The target is a universal stress protein from Chloroflexota.

Target sequence: MYDTILVPLDGSELAKAIIPHVKAMAAGHQAEVILLHVLPATGVVPDVAAKERQEAEEELSEVEDELIKDGVKARKAIRHGADPAAEIVDYADVNDIDLIAMSTHGRSGVGRWVWGSVASRVLRGTSAPILLIRSPGAPVSVG

Starting binder sequence: DDLEEILKEVKKEPKGGPPKIEVDVEKLDDDAIKLIEKLLDFGAYNILVPKDNGKVKIVLIKYNN

Structure prediction before any mutation:
């Protein structure tokens, strides 16, 4: 039974392909959804870091609002780190996450560019259950 | 090994397979991850990797659309 679902997002429409699947799972279990965005490590230019954080917060708020409108409990989280997979795995471990749900396609919009690499490392590194989906808009391999 | 056989069967009849397939693997190494990625790219199944008593289990769940 999944009580807490971690959903890593990167601002792309392909990463958001997980959201319909998460809505269905969360509604059936009354699970809380935690929307996580990992920003690059910062500390050099405060104005740039603040803008990047604000943009991430706005993206997460949009998805959070959509989930809440559909009756799903949701909250947002932002982490900073050079290695998004490491931050996702650490967040899941520290917060006793019951399920990580993510799309394997993301920012590039093709193949397994960004999220394929991150998803593979999360899959290898996490002790939490993980749900991987293929984005509906991504190319289909015939073989 | 078992993942390779499942990939072959999915390629033969992408829309036919059962709604859920469970596969045990010894560990989640680079070869297993590559096969998982191929299965996801083929588009027939979503993939759940549950934590199950120390074993590495892979659950393929039929794509609804």
């Amino acid at each position: 039974m999944y009580d807490t679902i971690l959903v890593p997002l990167d601002g792309s429409e392909l990463a958001k392909a997980i959201i319909p699947h998460v809505k269905a799972m969360a509604a059936g279990h009354q699970a809380e959804v935690i929307l996580l965005h990992v920003l690059p490590a910062t500390g050099v230019v405060p104005d740039v870091a603040a803008k990047e954080r604000q943009e991430a917060e706005e993206e997460l708020s949009e998805v959070e609002d959509e989930l809440i409108k559909d009756g799903v409990k949701a909250r947002k989280a932002i982490r900073h780190g050079a290695d998004p997979a490491a931050e996702i795995v650490d967040y899941a471990d520290v917060n006793d996450i019951d399920l990580i749900a993510m799309s394997t396609h993301g920012r590039s919009g093709v193949g397994r560019w960004v999220w394929g690499s991150v998803a593979s490392r999360v899959l290898r590194g996490t002790s939490a259950p993980i749900l991987l989906i293929r984005s509906p808009g991504a190319p289909v391999s015939v073989g | 090994d078992d993942l390779e056989e499942i990939l072959k069967e999915v390629k033969k009849e992408p829309k036919g397979g059962p709604p859920k397939i469970e596969v045990d693997v010894e560990k989640l190494d680079d070869d297993a991850i590559k096969l998982i990625e191929k299965l996801l790219d083929f588009g027939a199944y979503n993939i759940l990797v549950p934590k199950d008593n120390g074993k590495v289990k892979i659950v393929l769940i039929k794509y609804n659309n």

Every structure and binding outcome here comes from prediction, and none has been measured.

The first variant puts tyrosine in place of the binder's Asp29 and phenylalanine in place of Ile47. It ranks far lower than the starting design and cannot be placed on the target with confidence. Asp29 is a loop residue with no lasting target contact, but Ile47 lies in the binder's second strand and pairs, backbone to backbone, with the target's Leu132. An aromatic ring may disturb that pairing, though the two substitutions cannot be separated.

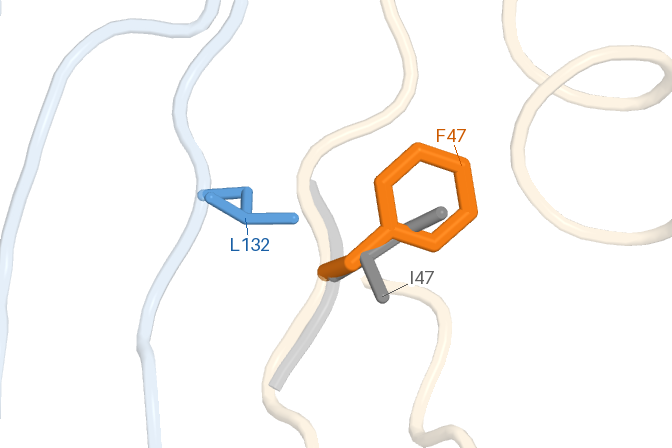
Phenylalanine in place of Ile47 near the target's Leu132, with the old side chain gray, the new one orange and target residues blue. Each close-up shows one of several predicted models, with close polar atoms joined by dashes; the text goes by what most predictions agree on, which may be fewer bonds.

With threonine in place of Ile36, glutamate in place of Leu40 and arginine in place of Lys51, the modelled interaction gets weaker, and the binder's position is uncertain. In the parent sequence, Leu40 on the second helix rests against the target's Thr104 and Leu132, Ile36 grazes Leu123 and Leu132, and Lys51 lies against Ser127 and Pro129. Bringing a charge and a hydroxyl to the target's leucines is a plausible cost.

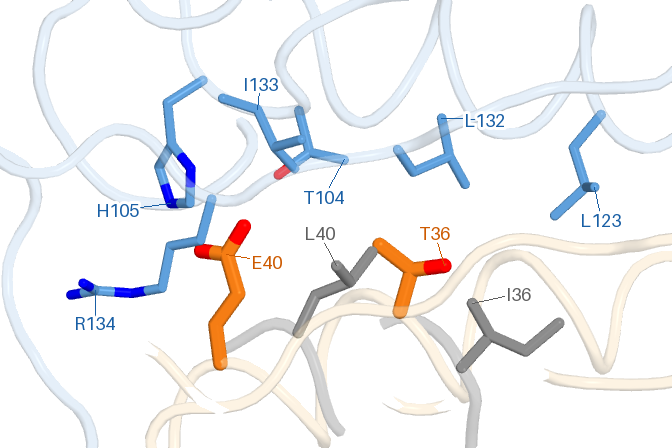
Glutamate in place of Leu40 and threonine in place of Ile36, overlaid on the earlier pose near the target's Thr104, Leu123 and Leu132.

Arginine in place of Glu37, together with isoleucine in place of Tyr63, is superior by the score, and this variant becomes the parent sequence. The binder gives up the salt bridges from Glu37 and Asp41 to the target's Arg112, and Arg37 settles against Trp115, whose ring suits a long, positively charged side chain. Loop position 63 trades a faint contact with the target's Pro136 for one with His21, and the binder's Asn46 gains a hydrogen bond to the backbone of Arg134. The Arg112 salt bridges thus appear dispensable.

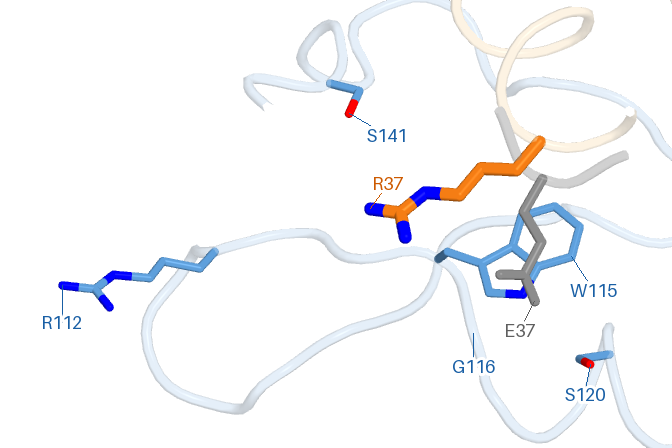
Arginine in place of Glu37, with the target's Arg112 and Trp115.

A variant with threonine in place of Asp24, leucine in place of Phe42 and valine in place of Ile47 ranks higher, and all three substitutions are carried forward. Positions 24 and 42 have no persistent target contact before or after, and Val47 keeps the backbone bond to the target's Leu132. Valine is well suited to a strand, but the contacts do not explain the gain.

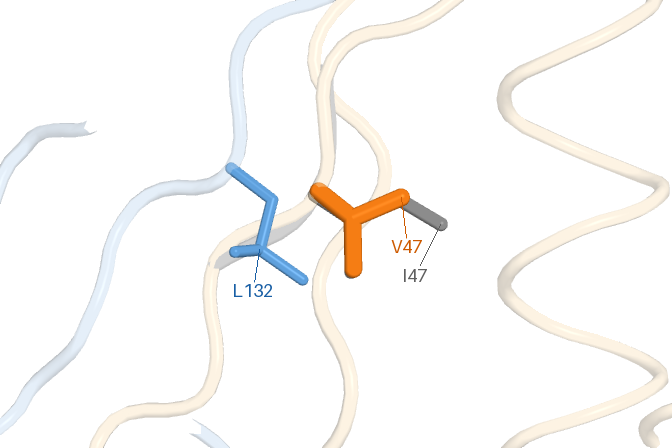
Valine in place of Ile47, beside the target's Leu132.

Leucine in place of Gly16, asparagine in place of Lys34 and leucine in place of Asn46 give a variant that is inferior by the score. Of these positions, only 46, in the second strand, engages the target. Asn46 rests on the target's Ile133 and bonds to the backbone of Arg134, whereas Leu46 makes a backbone bond with Leu132 in a shifted pose. New contacts form with Arg124, Trp115 and Ile133, but the binder's Asp30 loses its salt bridge to Arg124, and Ile33 leaves Leu123 and Arg124. The shift may be the cost, though its cause is unclear.

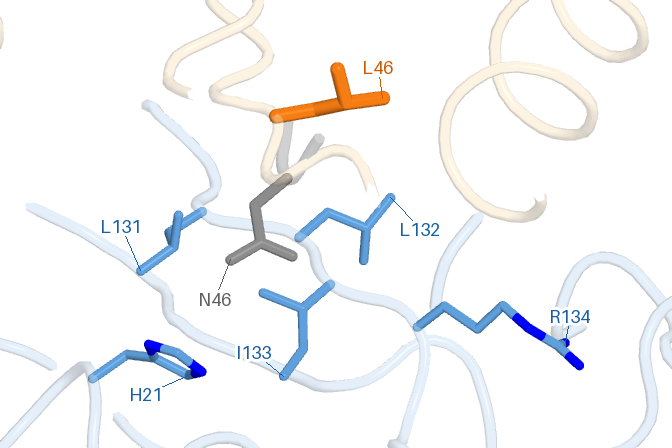
Leucine in place of Asn46, among the target's His21, Leu132, Ile133 and Arg134.

The predicted interaction gets much weaker with isoleucine in place of Asn46 and phenylalanine in place of Ile63. The binder shifts again: Ile46 pairs with the backbone of the target's Leu132, and Phe63 lacks the light touch of Ile63 on His21. The binder's Tyr45 moves onto His21 and Ile133, while Asp30 and Ile33 lose the same contacts as before. That repetition suggests the helix's hold on the target's Leu123 and Arg124 matters.

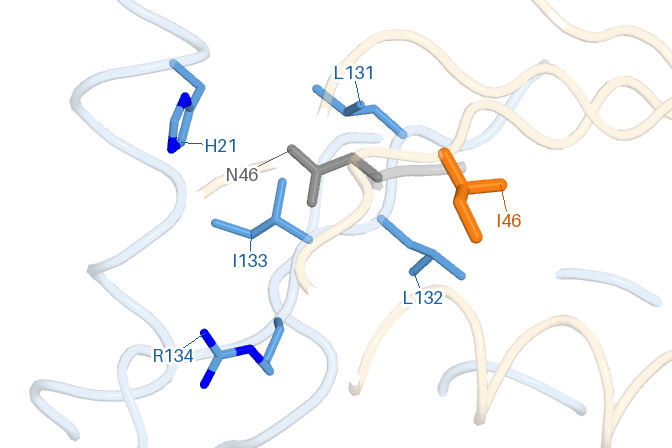
Isoleucine in place of Asn46, among the target's His21, Leu132, Ile133 and Arg134.

Phenylalanine in place of Leu3 and proline in place of Asn64 leave the ranking essentially unchanged, so the parent sequence stays. Neither position, one in the first helix and one in the terminal loop, holds a target contact. Elsewhere, the binder's Asp41 gains a salt bridge to the target's Arg134 and Ile33 loses touch with Leu123.

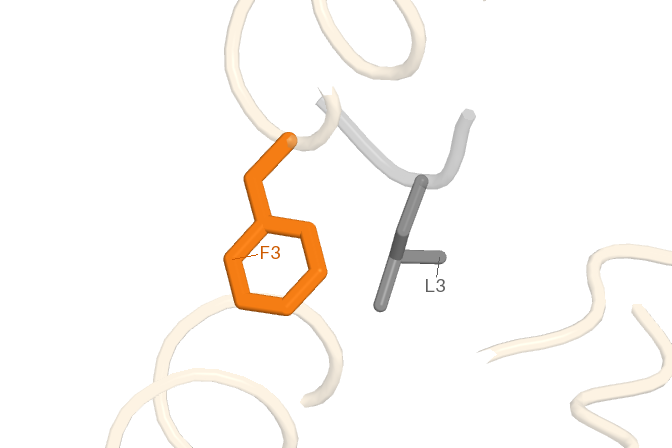
Phenylalanine in place of Leu3, with the old binder overlaid on the new pose and no target residue near enough to draw.

Putting phenylalanine in place of both Leu40 and Leu42 yields a variant far inferior by the score. Leu40 sits against the target's Thr104, Trp115 and Leu132. Phe40 keeps the latter two and reaches Ile133 and Arg134, but leaves Thr104. Phe42 skims Arg134 and the target's tail around Val140, where Leu42 has no regular contact. The rings touch more of the target, yet may fit this helix face less well.

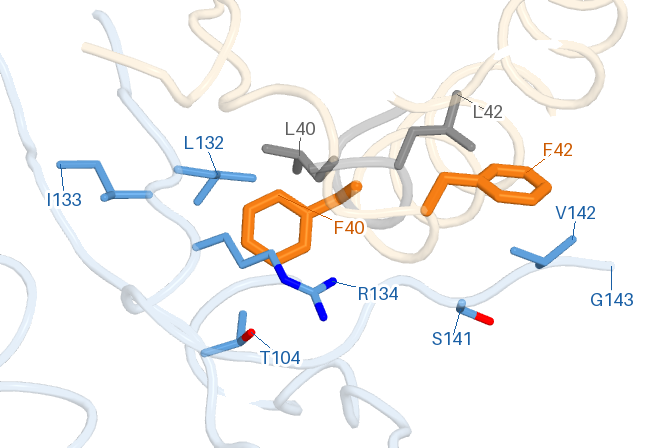
Phenylalanine in place of Leu40 and Leu42, near the target's Thr104, Leu132, Ile133 and Arg134.

The next variant has alanine in place of Leu28, tyrosine in place of Leu40 and asparagine in place of Gly43. It ranks much lower and has no reliable pose. Alanine shortens the loop side chain that covers the target's Leu123, tyrosine adds bulk and a hydroxyl at a largely nonpolar contact, and asparagine replaces a flexible glycine that brushes Arg134. Any of these could contribute.

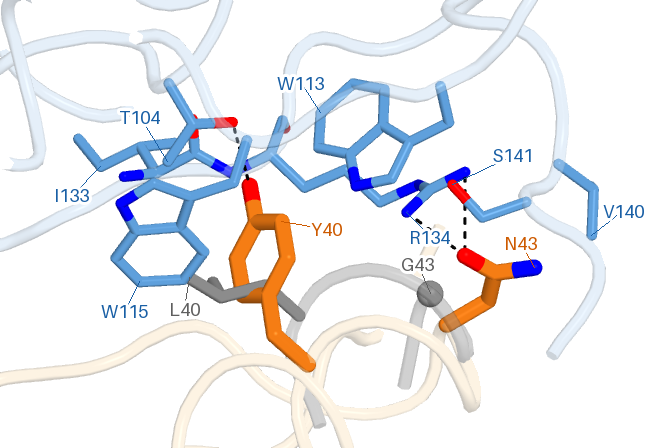
Tyrosine in place of Leu40 and asparagine in place of Gly43, near the target's Thr104, Trp115 and Arg134.

When glutamate stands in place of Asp30 and lysine in place of Asp41, the modelled interaction gets weaker. Glu30 preserves the salt bridge to the target's Arg124. Asp41 hydrogen-bonds to Ser141 in the parent sequence, whereas Lys41 lies against Trp113 and makes a backbone hydrogen bond to Arg134, as does its binder neighbor Leu40. A positive charge near Arg134 may be unfavorable, but the longer acid at position 30 could also be responsible.

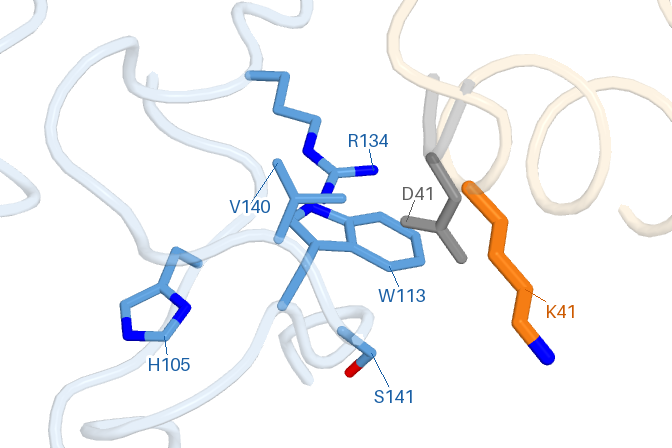
Lysine in place of Asp41, with the target's Trp113, Arg134 and Ser141.

Tyrosine in place of Leu28, arginine in place of Asp30 and lysine in place of Arg37 send the ranking far lower. Tyr28 still covers the target's Leu123, and Lys37 stays on Trp115 while adding a hydrogen bond to Ser141. Arg30, however, loses the salt bridge to Arg124 and has no stable contact, as expected of like charges. This is the likeliest cost, although the binder's Leu40 also trades Thr104 for Ile133 and Asn46 switches its hydrogen bond from Arg134 to His21.

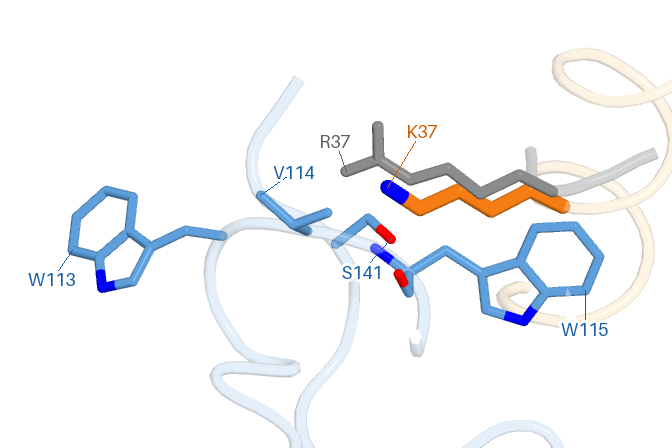
Lysine in place of Arg37, near the target's Trp115 and Ser141.

With aspartate in place of Asn46 and phenylalanine in place of Lys51, the variant is far inferior by the score, and its placement is unresolved. In the parent sequence, Lys51 runs along the target's loop from Thr126 to Pro129 and hydrogen-bonds to the backbone of Leu123 and Thr126. A phenylalanine side chain cannot donate such bonds. Aspartate also loses the donor group of Asn46 and puts a charge beside the target's Ile133, so both substitutions are suspect.

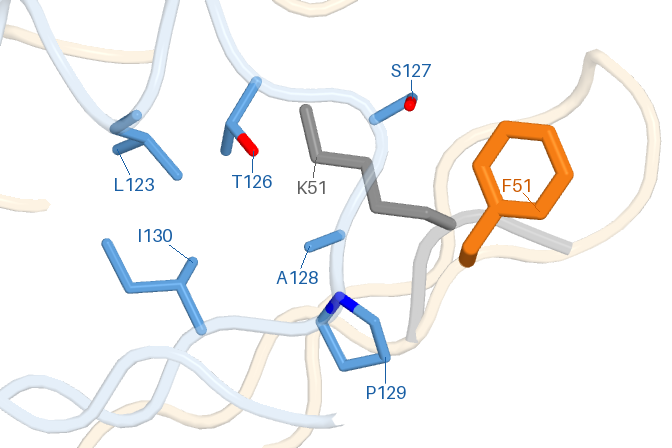
Phenylalanine in place of Lys51, beside the target's Leu123 and the stretch from Thr126 to Ile130.

Leucine in place of Asn46, valine in place of Pro50 and proline in place of Asn64 make the predicted interaction stronger, and this becomes the parent sequence. Leu46 gives up the hydrogen bond to the target's Arg134 and nestles among His21, Leu131 and Ile133, a largely nonpolar patch. Val50 rests on Pro129, which Pro50 only grazes, and probably suits the strand better. Pro64 has no sustained contact. The binder's Lys51 leaves Ser127 and Pro129 but adds a bond to the backbone of Arg124, Leu40 moves from Thr104 to Ile133, and Asp41 meets Arg134. Leu46 also appears in an earlier, lower-ranked variant with a shifted pose, so its value seems to depend on the accompanying substitutions.

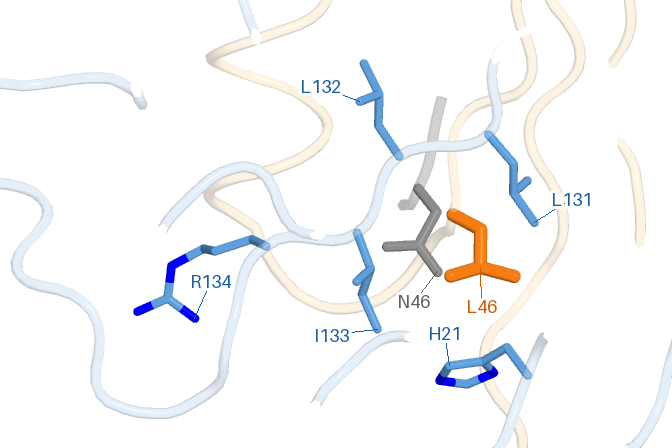
Leucine in place of Asn46, with the target's His21, Leu131 and Ile133.

A variant carrying tryptophan in place of Val47, tyrosine in place of Leu48 and tyrosine in place of Ile63 ranks far lower, with no dependable pose. In the parent sequence, Val47 pairs with the target's Leu132, Leu48 lies on Leu131, and Ile63 now sits against His21 and Ile133. Large rings may crowd the paired strands, echoing the variant with Phe47.

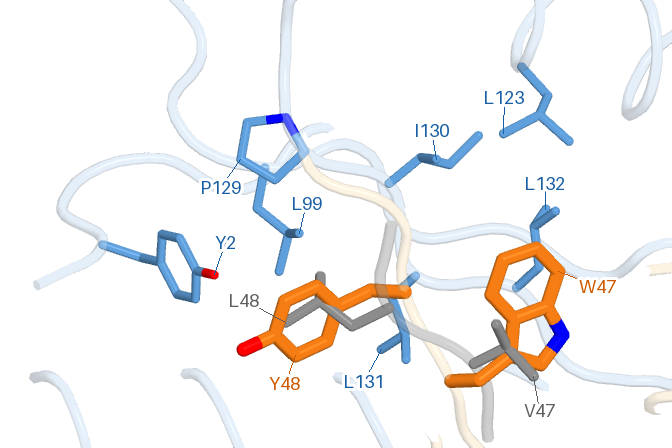
Tryptophan in place of Val47 and tyrosine in place of Leu48, near the target's Tyr2, Leu131 and Leu132.

Glutamine in place of Lys8, isoleucine in place of Lys20 and asparagine in place of Asp31 are about neutral by the score and are not kept. None of these binder positions maintains contact with the target in either form, which fits the lack of change.

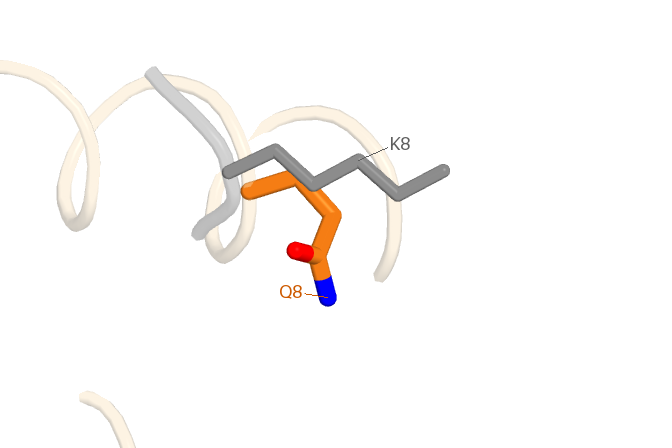
Glutamine in place of Lys8, with no target residue close enough to draw.

With tryptophan in place of both Asp30 and Leu48, the modelled interaction gets much weaker. Trp48 stays on the target's Leu131 and adds packing and a hydrogen bond with Tyr2. Trp30 only brushes Arg124, and the salt bridge is gone. That loss probably outweighs the added contacts, though bulk at position 48 may also cost something.

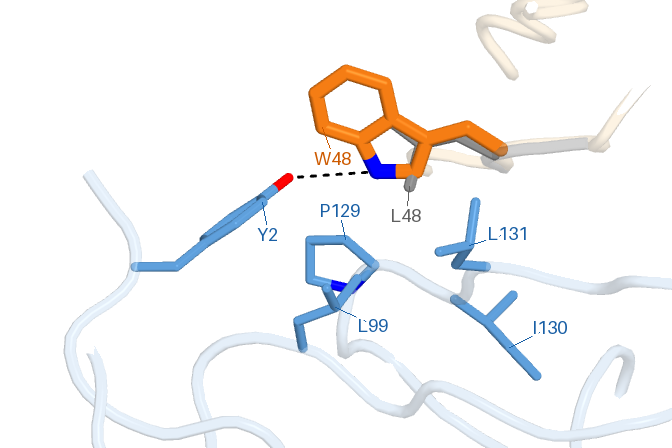
Tryptophan in place of Leu48, near the target's Tyr2 and Leu131.

The best design overall is the variant that introduces Leu46, Val50 and Pro64, retaining Thr24, Arg37, Leu42, Val47 and Ile63 from earlier parents. It ranks far higher than the starting design, and its interface is predicted with confidence.

Final binder sequence: DDLEEILKEVKKEPKGGPPKIEVTVEKLDDDAIKLIRKLLDLGAYLVLVVKDNGKVKIVLIKIPN

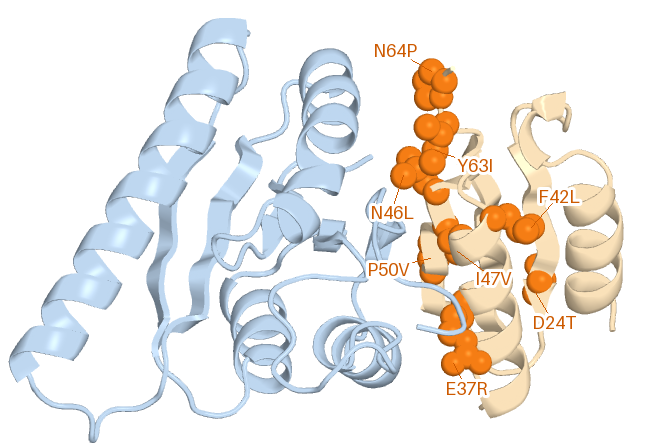
The whole final complex, with the target pale blue, the binder pale orange and the side chains that differ from the start as orange spheres.

The predictions favor a binder whose strand pairs with the target's Ile130 and Leu132, here through Val49 and Val47. Moderate aliphatic side chains suit this edge: Leu46 and Ile63 by the target's His21 and Ile133, Leu48 on Leu131, and Val50 on Pro129. At the strand's end, Lys51 donates hydrogen bonds to the target's backbone at Leu123, Arg124 and Thr126. In and just before the binder's second helix, the favored arrangement has Leu28 and Ile33 on the target's Leu123, an acid at position 30 facing Arg124, Arg37 on Trp115, Leu40 against Trp115, Leu132 and Ile133, and Asp41 beside Arg134.

Since every variant combines substitutions, the cautions are inferences. The predictions disfavor aromatic rings at binder positions 40, 47, 48 and 51, a charge at 40, and any substitution or shift that breaks the salt bridge to the target's Arg124. Extra contacts alone do not earn a higher rank.